The starting design was an 87-residue minibinder, made up of a helix, two strands, a long loop and a second helix, and it had no reliably predicted position on its target, the acyl-ACP thioesterase of Streptococcus mitis.

Target sequence: MNESISKDYHVRFYDLDMNGHVNNSKYLDWIFEVMGADFLTHYIPKKINLKYVKEVRPGGVITSAVERTGLETKHEITSDGATNAQAIITWQEMKKD

Starting design: DEVEELEEELRRFLVQFFKKLYKFRAIKEKGELTITFTFNDDDDDDDDDDDGGGGRRSARAYAAYFRAFIRALKALFAAAQAAAAAD

Structure prediction before any mutation:
Amino acid sequence: MNESISKDYHVRFYDLDMNGHVNNSKYLDWIFEVMGADFLTHYIPKKINLKYVKEVRPGGVITSAVERTGLETKHEITSDGATNAQAIITWQEMKKD
Amino acid sequence: DEVEELEEELRRFLVQFFKKLYKFRAIKEKGELTITFTFNDDDDDDDDDDDGGGGRRSARAYAAYFRAFIRALKALFAAAQAAAAAD
């Protein structure tokens, strides 16, 4: 019934800002990329609730996890056993007429 | 620098489109930043008298909106984070 997927992403040097912190935009990339290209070309977000919790350490690996229930997805970005960001997204289907 | 000028024009263009397509809300409380975006699905259908897109929503139009949405969302998230760091 519920589908759960997780993928690991390496924090690259180019993911860091000038202060050595992960670029904030990267969290959204990790959240969206776990859905896959087929999903992202057929659905668009209707509502996104994104909560930033904790900064990701440079040089590590993050896990982007999602649990999908129908057209609702709940996302969690974790590293080192701690939550870095969470999101709840409601999707809508792109319909062709 | 021509690259910087082009980036600024693109940013202004995306912000104008996002104001029309999405409503957003950002709330920061005690070090936690929450951003909510809601797709604006009915507001502009009646105002569209142009031939652009013909008032229909296609997969290509939605893909273009999604890309613009992602860029604007990233910019808003970065701005909110910068404001939090300034405090």
């Amino acid at each position: 019934m519920n589908e759960s997927i997780s993928k690991d992403y390496h924090v690259r040097f180019y993911d860091l800002d000038m202060n050595g912190h992960v670029n904030n935009s990267k969290y959204l990339d990790w959240i969206f990329e776990v859905m896959g290209a087929d999903f992202l070309t057929h659905y668009i977000p209707k509502k996104i609730n994104l909560k930033y919790v904790k900064e990701v350490r440079p040089g590590g690996v993050i896990t982007s996890a999602v649990e999908r229930t129908g057209l609702e997805t709940k996302h969690e970005i974790t590293s080192d056993g701690a939550t870095n960001a969470q999101a709840i997204i409601t999707w809508q289907e792109m319909k062709k007429d | 620098d021509e690259v910087e000028e082009l980036e600024e024009e693109l940013r202004r263009f995306l912000v104008q489109f996002f104001k029309k397509l999405y409503k957003f809300r950002a709330i920061k409380e005690k070090g936690e930043l929450t951003i909510t975006f809601t797709f604006n699905d009915d507001d502009d259908d009646d105002d569209d008298d142009d031939d652009g897109g013909g008032g229909r929503r296609s997969a290509r139009a939605y893909a273009a909106y999604f890309r613009a949405f992602i860029r604007a969302l990233k910019a808003l998230f970065a701005a909110a984070q910068a404001a939090a760091a300034a405090d």

All structures were computed, and every verdict on binding came from those predictions rather than from measurement. Each mutant was made from, and compared with, the best design up to that point, called the working design. Residues belong to the binder unless assigned to the target.

With F37Y/I70V, predicted affinity stayed about the same. Adding a hydroxyl in the second strand and shortening a side chain in the second helix left the binder without a dependable pose, and neither mutation was kept.

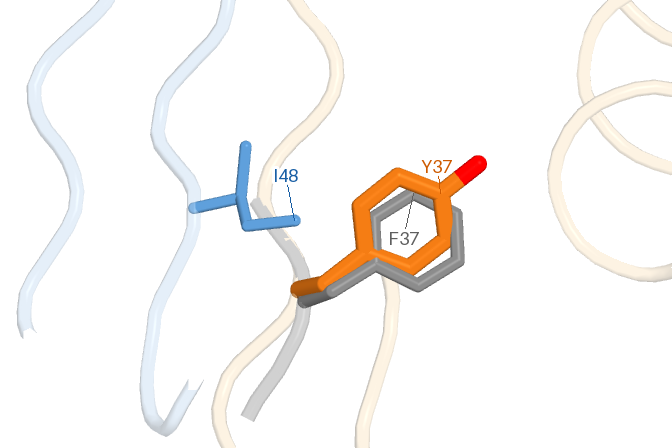
F37Y beside target I48, with the old side chain in gray, the new one in orange and target residues in blue. Dashes in these pictures mark polar contacts in a single prediction; the text follows the consensus of the predictions, so the two can differ.

According to the model, T34L/A63F also made little difference to affinity. Extra hydrophobic bulk in the same strand and helix produced no settled interface.

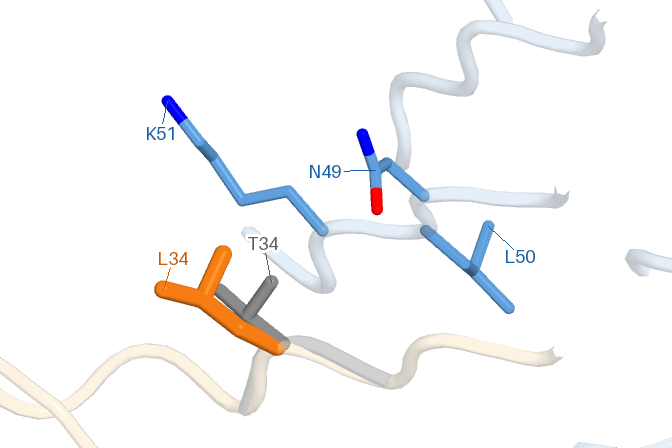
T34L with target N49, L50 and K51.

The mutant I35V/F37A registered a rise in predicted affinity and became the working design. A defined pose emerged, with the second strand paired against a target strand: V35 formed backbone hydrogen bonding with target L50 and packed against target Y52, while the backbone of A37 bonded to target I48. Smaller side chains may have let the backbones approach, although neither mutation was tested alone.

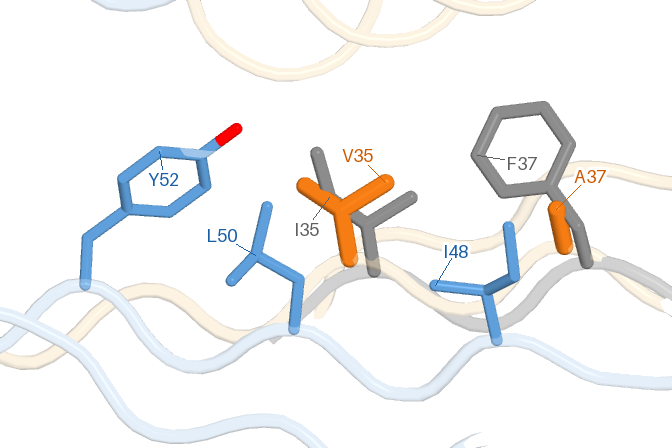
I35V and F37A with target I48, L50 and Y52.

Under A37R/A59S, affinity was expected to fall. The pose became uncertain, leaving no evidence of the pairing at A37 or of the contact between A59, in the second helix, and target M94. Arginine, like phenylalanine and tyrosine, was perhaps too large for position 37, but the serine could also have contributed.

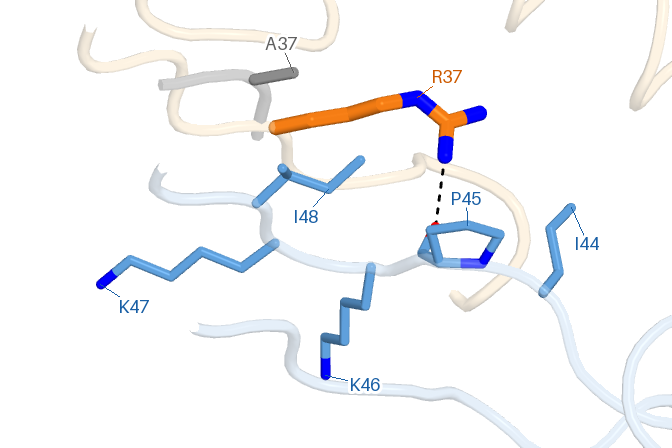
A37R with target residues I44 to I48.

The model indicated that T36F/L73Q weakened binding greatly, and it no longer placed the binder reliably. T36 had lain against target K47 and hydrogen-bonded to target N49, which a phenylalanine side chain cannot do. L73, in the second helix, had grazed target F32, P45 and I48, a nonpolar patch probably ill suited to glutamine.

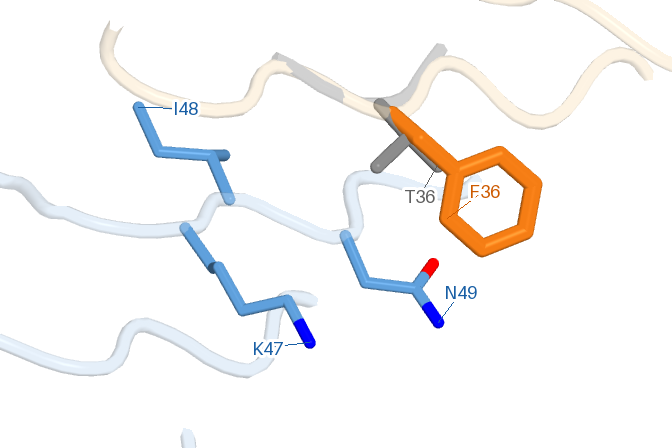
T36F with target K47, I48 and N49.

For L33R/L73F, the predicted change in affinity was downward. L33, in the second strand, had both bonded to the backbone of target Y52 and packed against that residue. A charge there or a bulkier residue at 73 could explain why the pose dissolved.

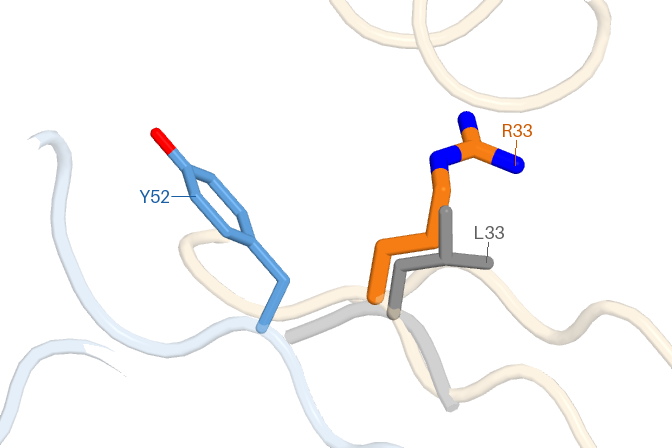
L33R with target Y52.

With L33K/F66Y/F77M, affinity was likewise expected to decrease, and no clear pose survived. Besides placing a charge at 33, this mutant altered hydrophobic contacts of the second helix, where F66 had rested on target L40, and F77 on target L28, I48 and L50. Their separate effects could not be resolved.

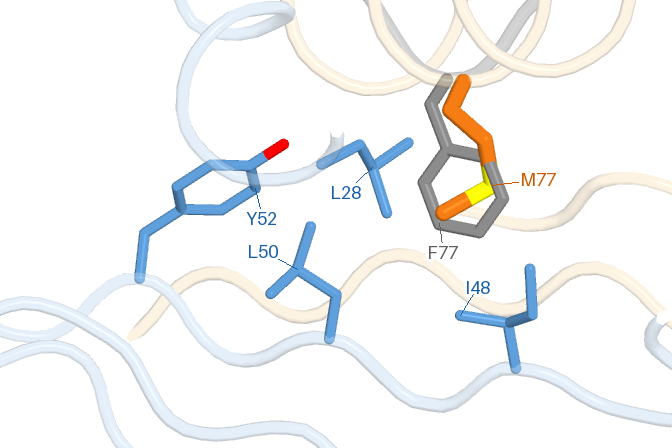
F77M with target L28, I48, L50 and Y52.

According to the model, L33I/D41P raised affinity, and both mutations were carried forward. I33 preserved the bonding and packing with target Y52, while P41, in the loop, gave up a marginal contact with target K46. E32 now reached target V53 and A78 reached target S25, whereas Y22 left target P45 and T36 stopped packing on target K47. Isoleucine favors strands and proline stiffens loops, so either may have steadied the paired strand.

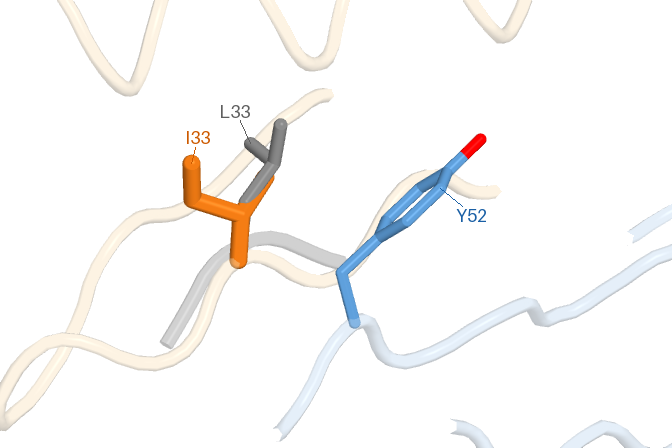
L33I with target Y52.

The mutant L73F/A82L registered a fall in predicted affinity. F73 met the same target residues as leucine had, L28, F32 and I48, and L82, further along the helix, only brushed target N24, as alanine had. Some contacts were even gained, including F39 with target K46, so the contacts did not explain the decline.

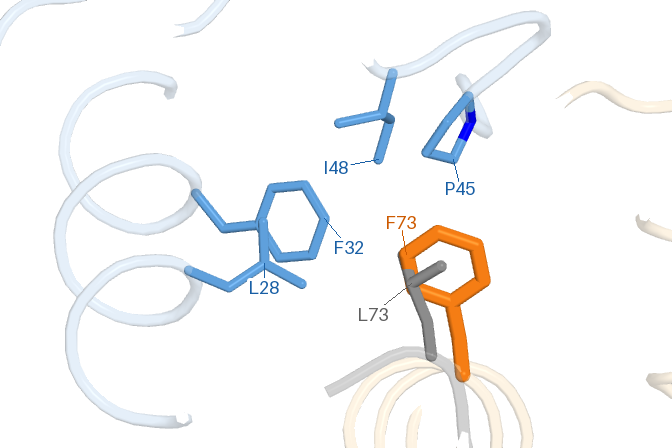
L73F with target L28, F32, P45 and I48.

Under I27V/T38I/A63L, affinity was expected to increase, and this became the working design. T38 had only skimmed target K46 and K47, but I38 packed against target K47, presumably along the nonpolar stem of the lysine. Neither V27, in the first strand, nor L63 made lasting contact, although R56 in the loop gained a salt bridge with target D97. No single mutation could be credited.

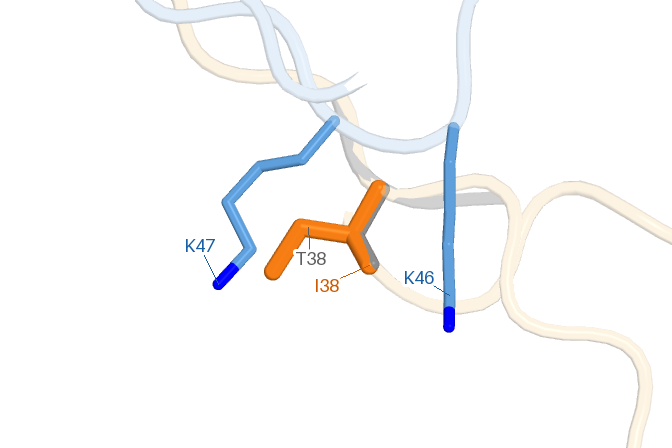
T38I with target K46 and K47.

The model indicated that F66L/K74Q/F77Q reduced affinity sharply, leaving no trustworthy pose. All three sites lay on the second helix: F66 had contacted target L40 and M94, K74 had formed a salt bridge with target D29, and F77 had covered target L28, I48 and L50. The glutamines removed a complementary charge and a large hydrophobic surface, plausibly costly losses.

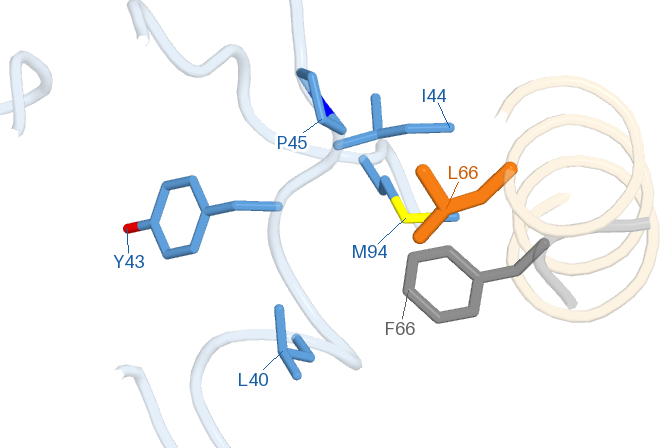
F66L, laid onto the earlier design's pose, with target L40, Y43, I44, P45 and M94.

For F66A alone, the predicted change in affinity was upward, and the mutation was retained. Alanine made only slight contact with target L40, T41 and M94, but its neighbors engaged: L63 with target T41, Y65 with target M94 and I70 with target L40. The salt bridge from R56 to target D97 disappeared. Removing the ring probably let the helix settle more closely, which also suggested that the preceding loss owed more to the glutamines than to F66L.

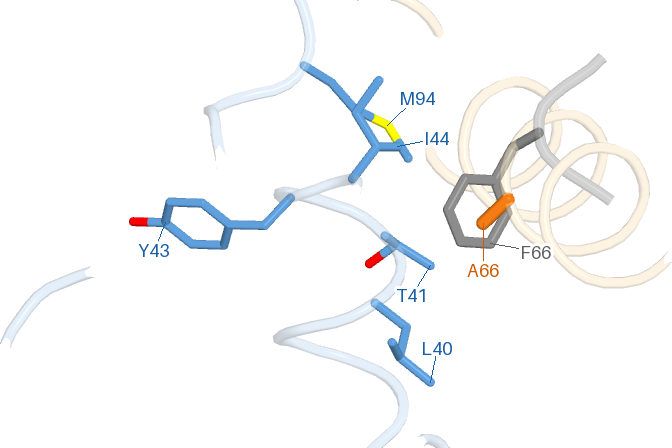
F66A with target L40, T41, Y43, I44 and M94.

With D49N/G54M, affinity was expected to remain much as it was, and the working design stood. Both sites lay in the loop, where position 49 stayed clear of the target and M54 gained only a glancing contact with target K96.

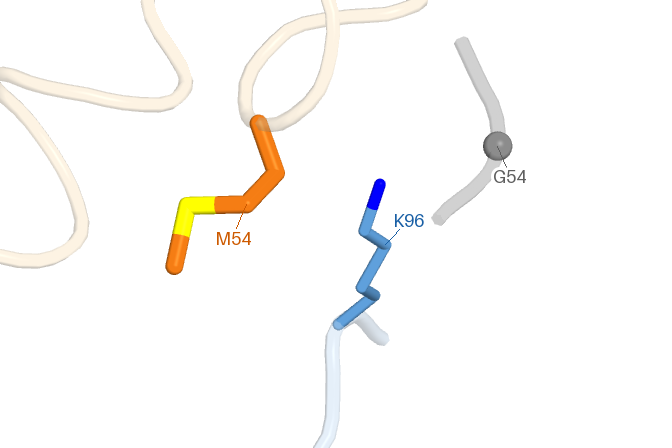
G54M with target K96, the old binder laid onto the new pose.

According to the model, E32R/I33F/K74E lowered affinity severely, and the pose was no longer secure. E32, in the second strand, had been salt-bridged to target K51, and K74 to target D29. The reversals would set like charges together at both sites, while F33 added bulk where isoleucine had met target Y52.

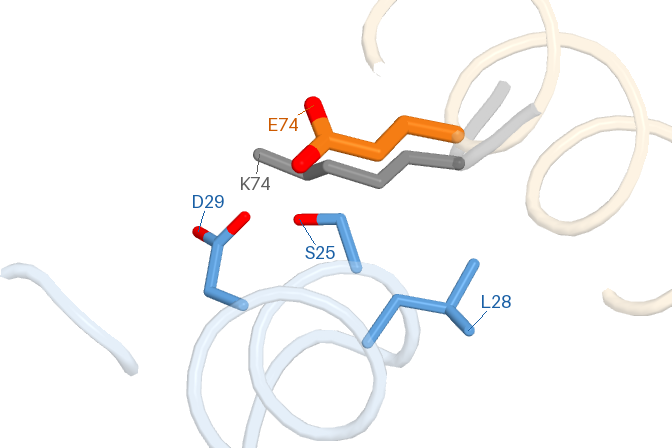
K74E with target S25, L28 and D29.

The mutant D46H/L73E registered a steep fall in predicted affinity and had no dependable pose. D46 was a loop residue without lasting contact, whereas L73 had nestled against target L28, F32 and I48. The cost of burying a carboxylate in that hydrophobic patch was the likelier cause.

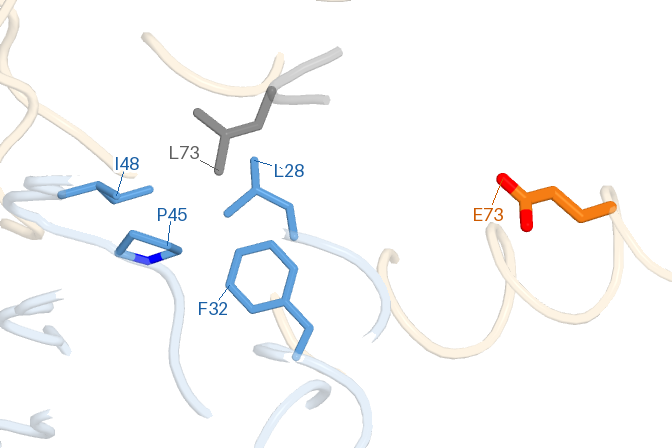
L73E, laid onto the earlier design's pose, with target L28, F32, P45 and I48.

Under I33F/I38Y/K74R, affinity was expected to drop greatly. Yet F33 still paired with target Y52, Y38 still lay on target K47, and R74 kept the salt bridge to target D29, adding a hydrogen bond to target S25 but no longer packing on target L28. Elsewhere, E32 lost target V53 and A78 lost its hydrogen bond to target N24, while T36 and F39 gained packing. The larger side chains may have fitted less well, but the contacts hardly accounted for so large a loss.

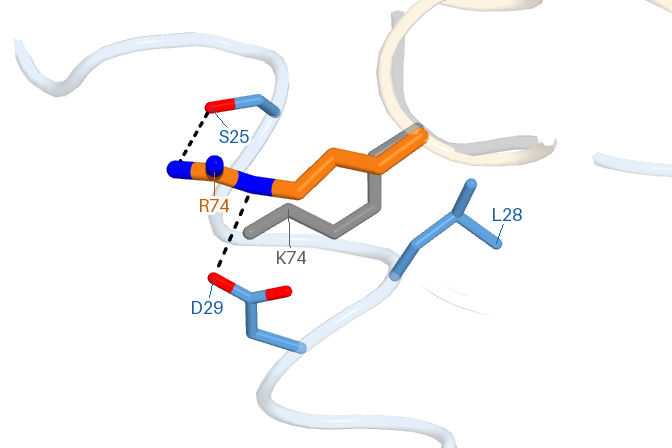
K74R with target S25, L28 and D29.

The model indicated that E32K/D43H left affinity essentially unaltered, and neither mutation was adopted. K32 forfeited the salt bridge to target K51 but still packed against target K51 and V53, and loop position 43 remained out of contact. That bridge therefore seemed dispensable, pointing to positions 33 and 74 as the likelier sources of the loss in E32R/I33F/K74E.

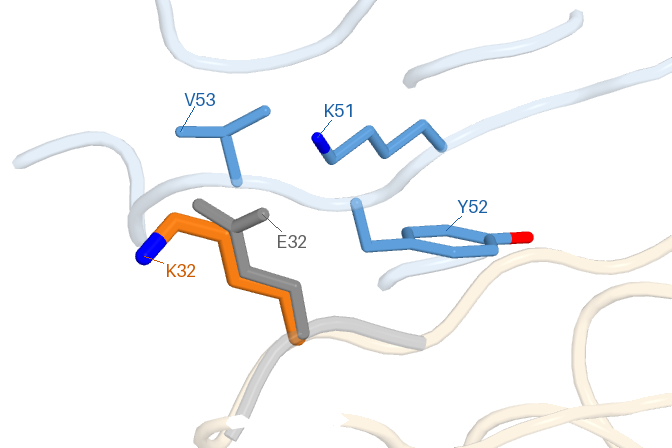
E32K with target K51, Y52 and V53.

For R56H/L63I/Q81A, predicted affinity was roughly level, so the working design was unchanged. H56 just reached target K96 and D97, and I63 took over the contact with target T41. A81, near the end of the second helix, kept the packing on target Y52, while hydrogen bonding from positions 78 and 81 to target N24 vanished at little apparent cost.

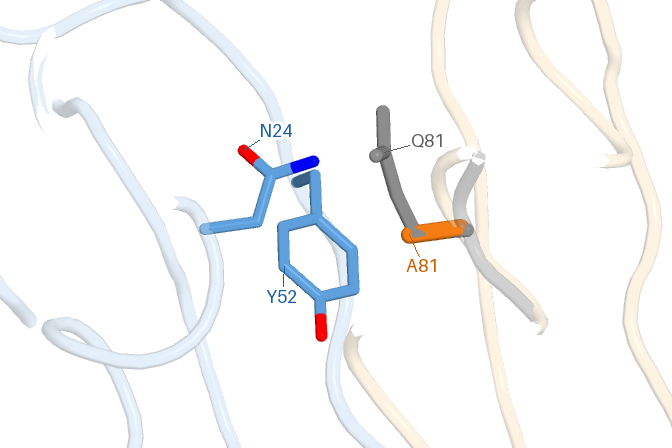
Q81A with target N24 and Y52.

With F17V/Q81V, affinity was expected to increase, and both mutations were kept. In the first helix, V17 packed against target I44, where phenylalanine had made no lasting contact, and F13 gained target M94. V81 stayed on target Y52, although the hydrogen bonds to target N24 were again lost. A66 settled onto target T41 and I70 left target L40. Since alanine at 81 had accompanied no gain, better seating of the first helix was a plausible, though unisolated, explanation.

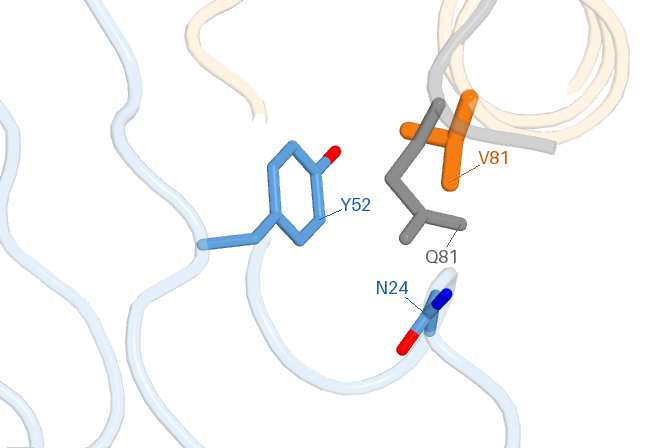
Q81V with target N24 and Y52.

This mutant was the best design overall, with a confidently modelled interface and far higher predicted affinity than the start. It carried F17V/I27V/L33I/I35V/F37A/T38I/D41P/A63L/F66A/Q81V.

Final design: DEVEELEEELRRFLVQVFKKLYKFRAVKEKGEITVTAIFNPDDDDDDDDDDGGGGRRSARAYLAYARAFIRALKALFAAAVAAAAAD

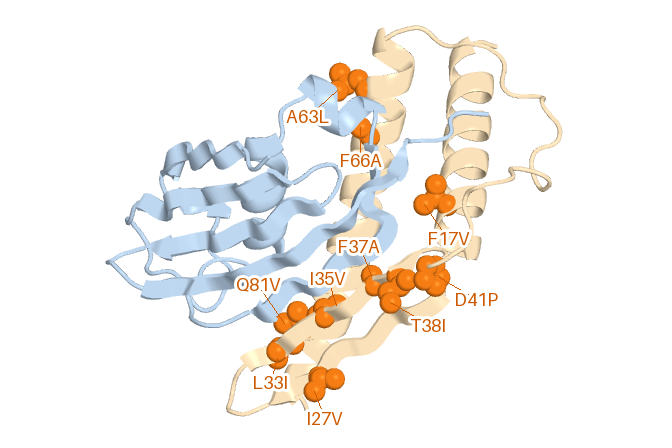
The final complex, with the target in pale blue, the binder in pale orange and side chains that differ from the start as orange spheres.

Taken together, the predictions favored a binder strand paired through positions 33, 35, 37 and 39 with the backbone of target Y52, L50, I48 and K46. The preferred side chains were compact and branched at 33, 35 and 38 and small at 37, with T36 hydrogen-bonding to target N49. Alongside, the second helix supplied L73 and F77 to the hydrophobic patch of target L28, F32, I48 and L50, K74 to target D29, and V81 to target Y52. Alanine was favored over phenylalanine at 66, near target T41, while V17 and F69 covered target I44, and F13 and Y65 covered target M94.

The predictions disfavored mutants with polar residues at 73 or 77, phenylalanine at 73, charged or aromatic residues at 33, a large residue at 37, or a replacement for K74, although all of these were tested only in combination. The salt bridge to target K51, the hydrogen bonds to target N24 and most of the loop substitutions appeared to matter little.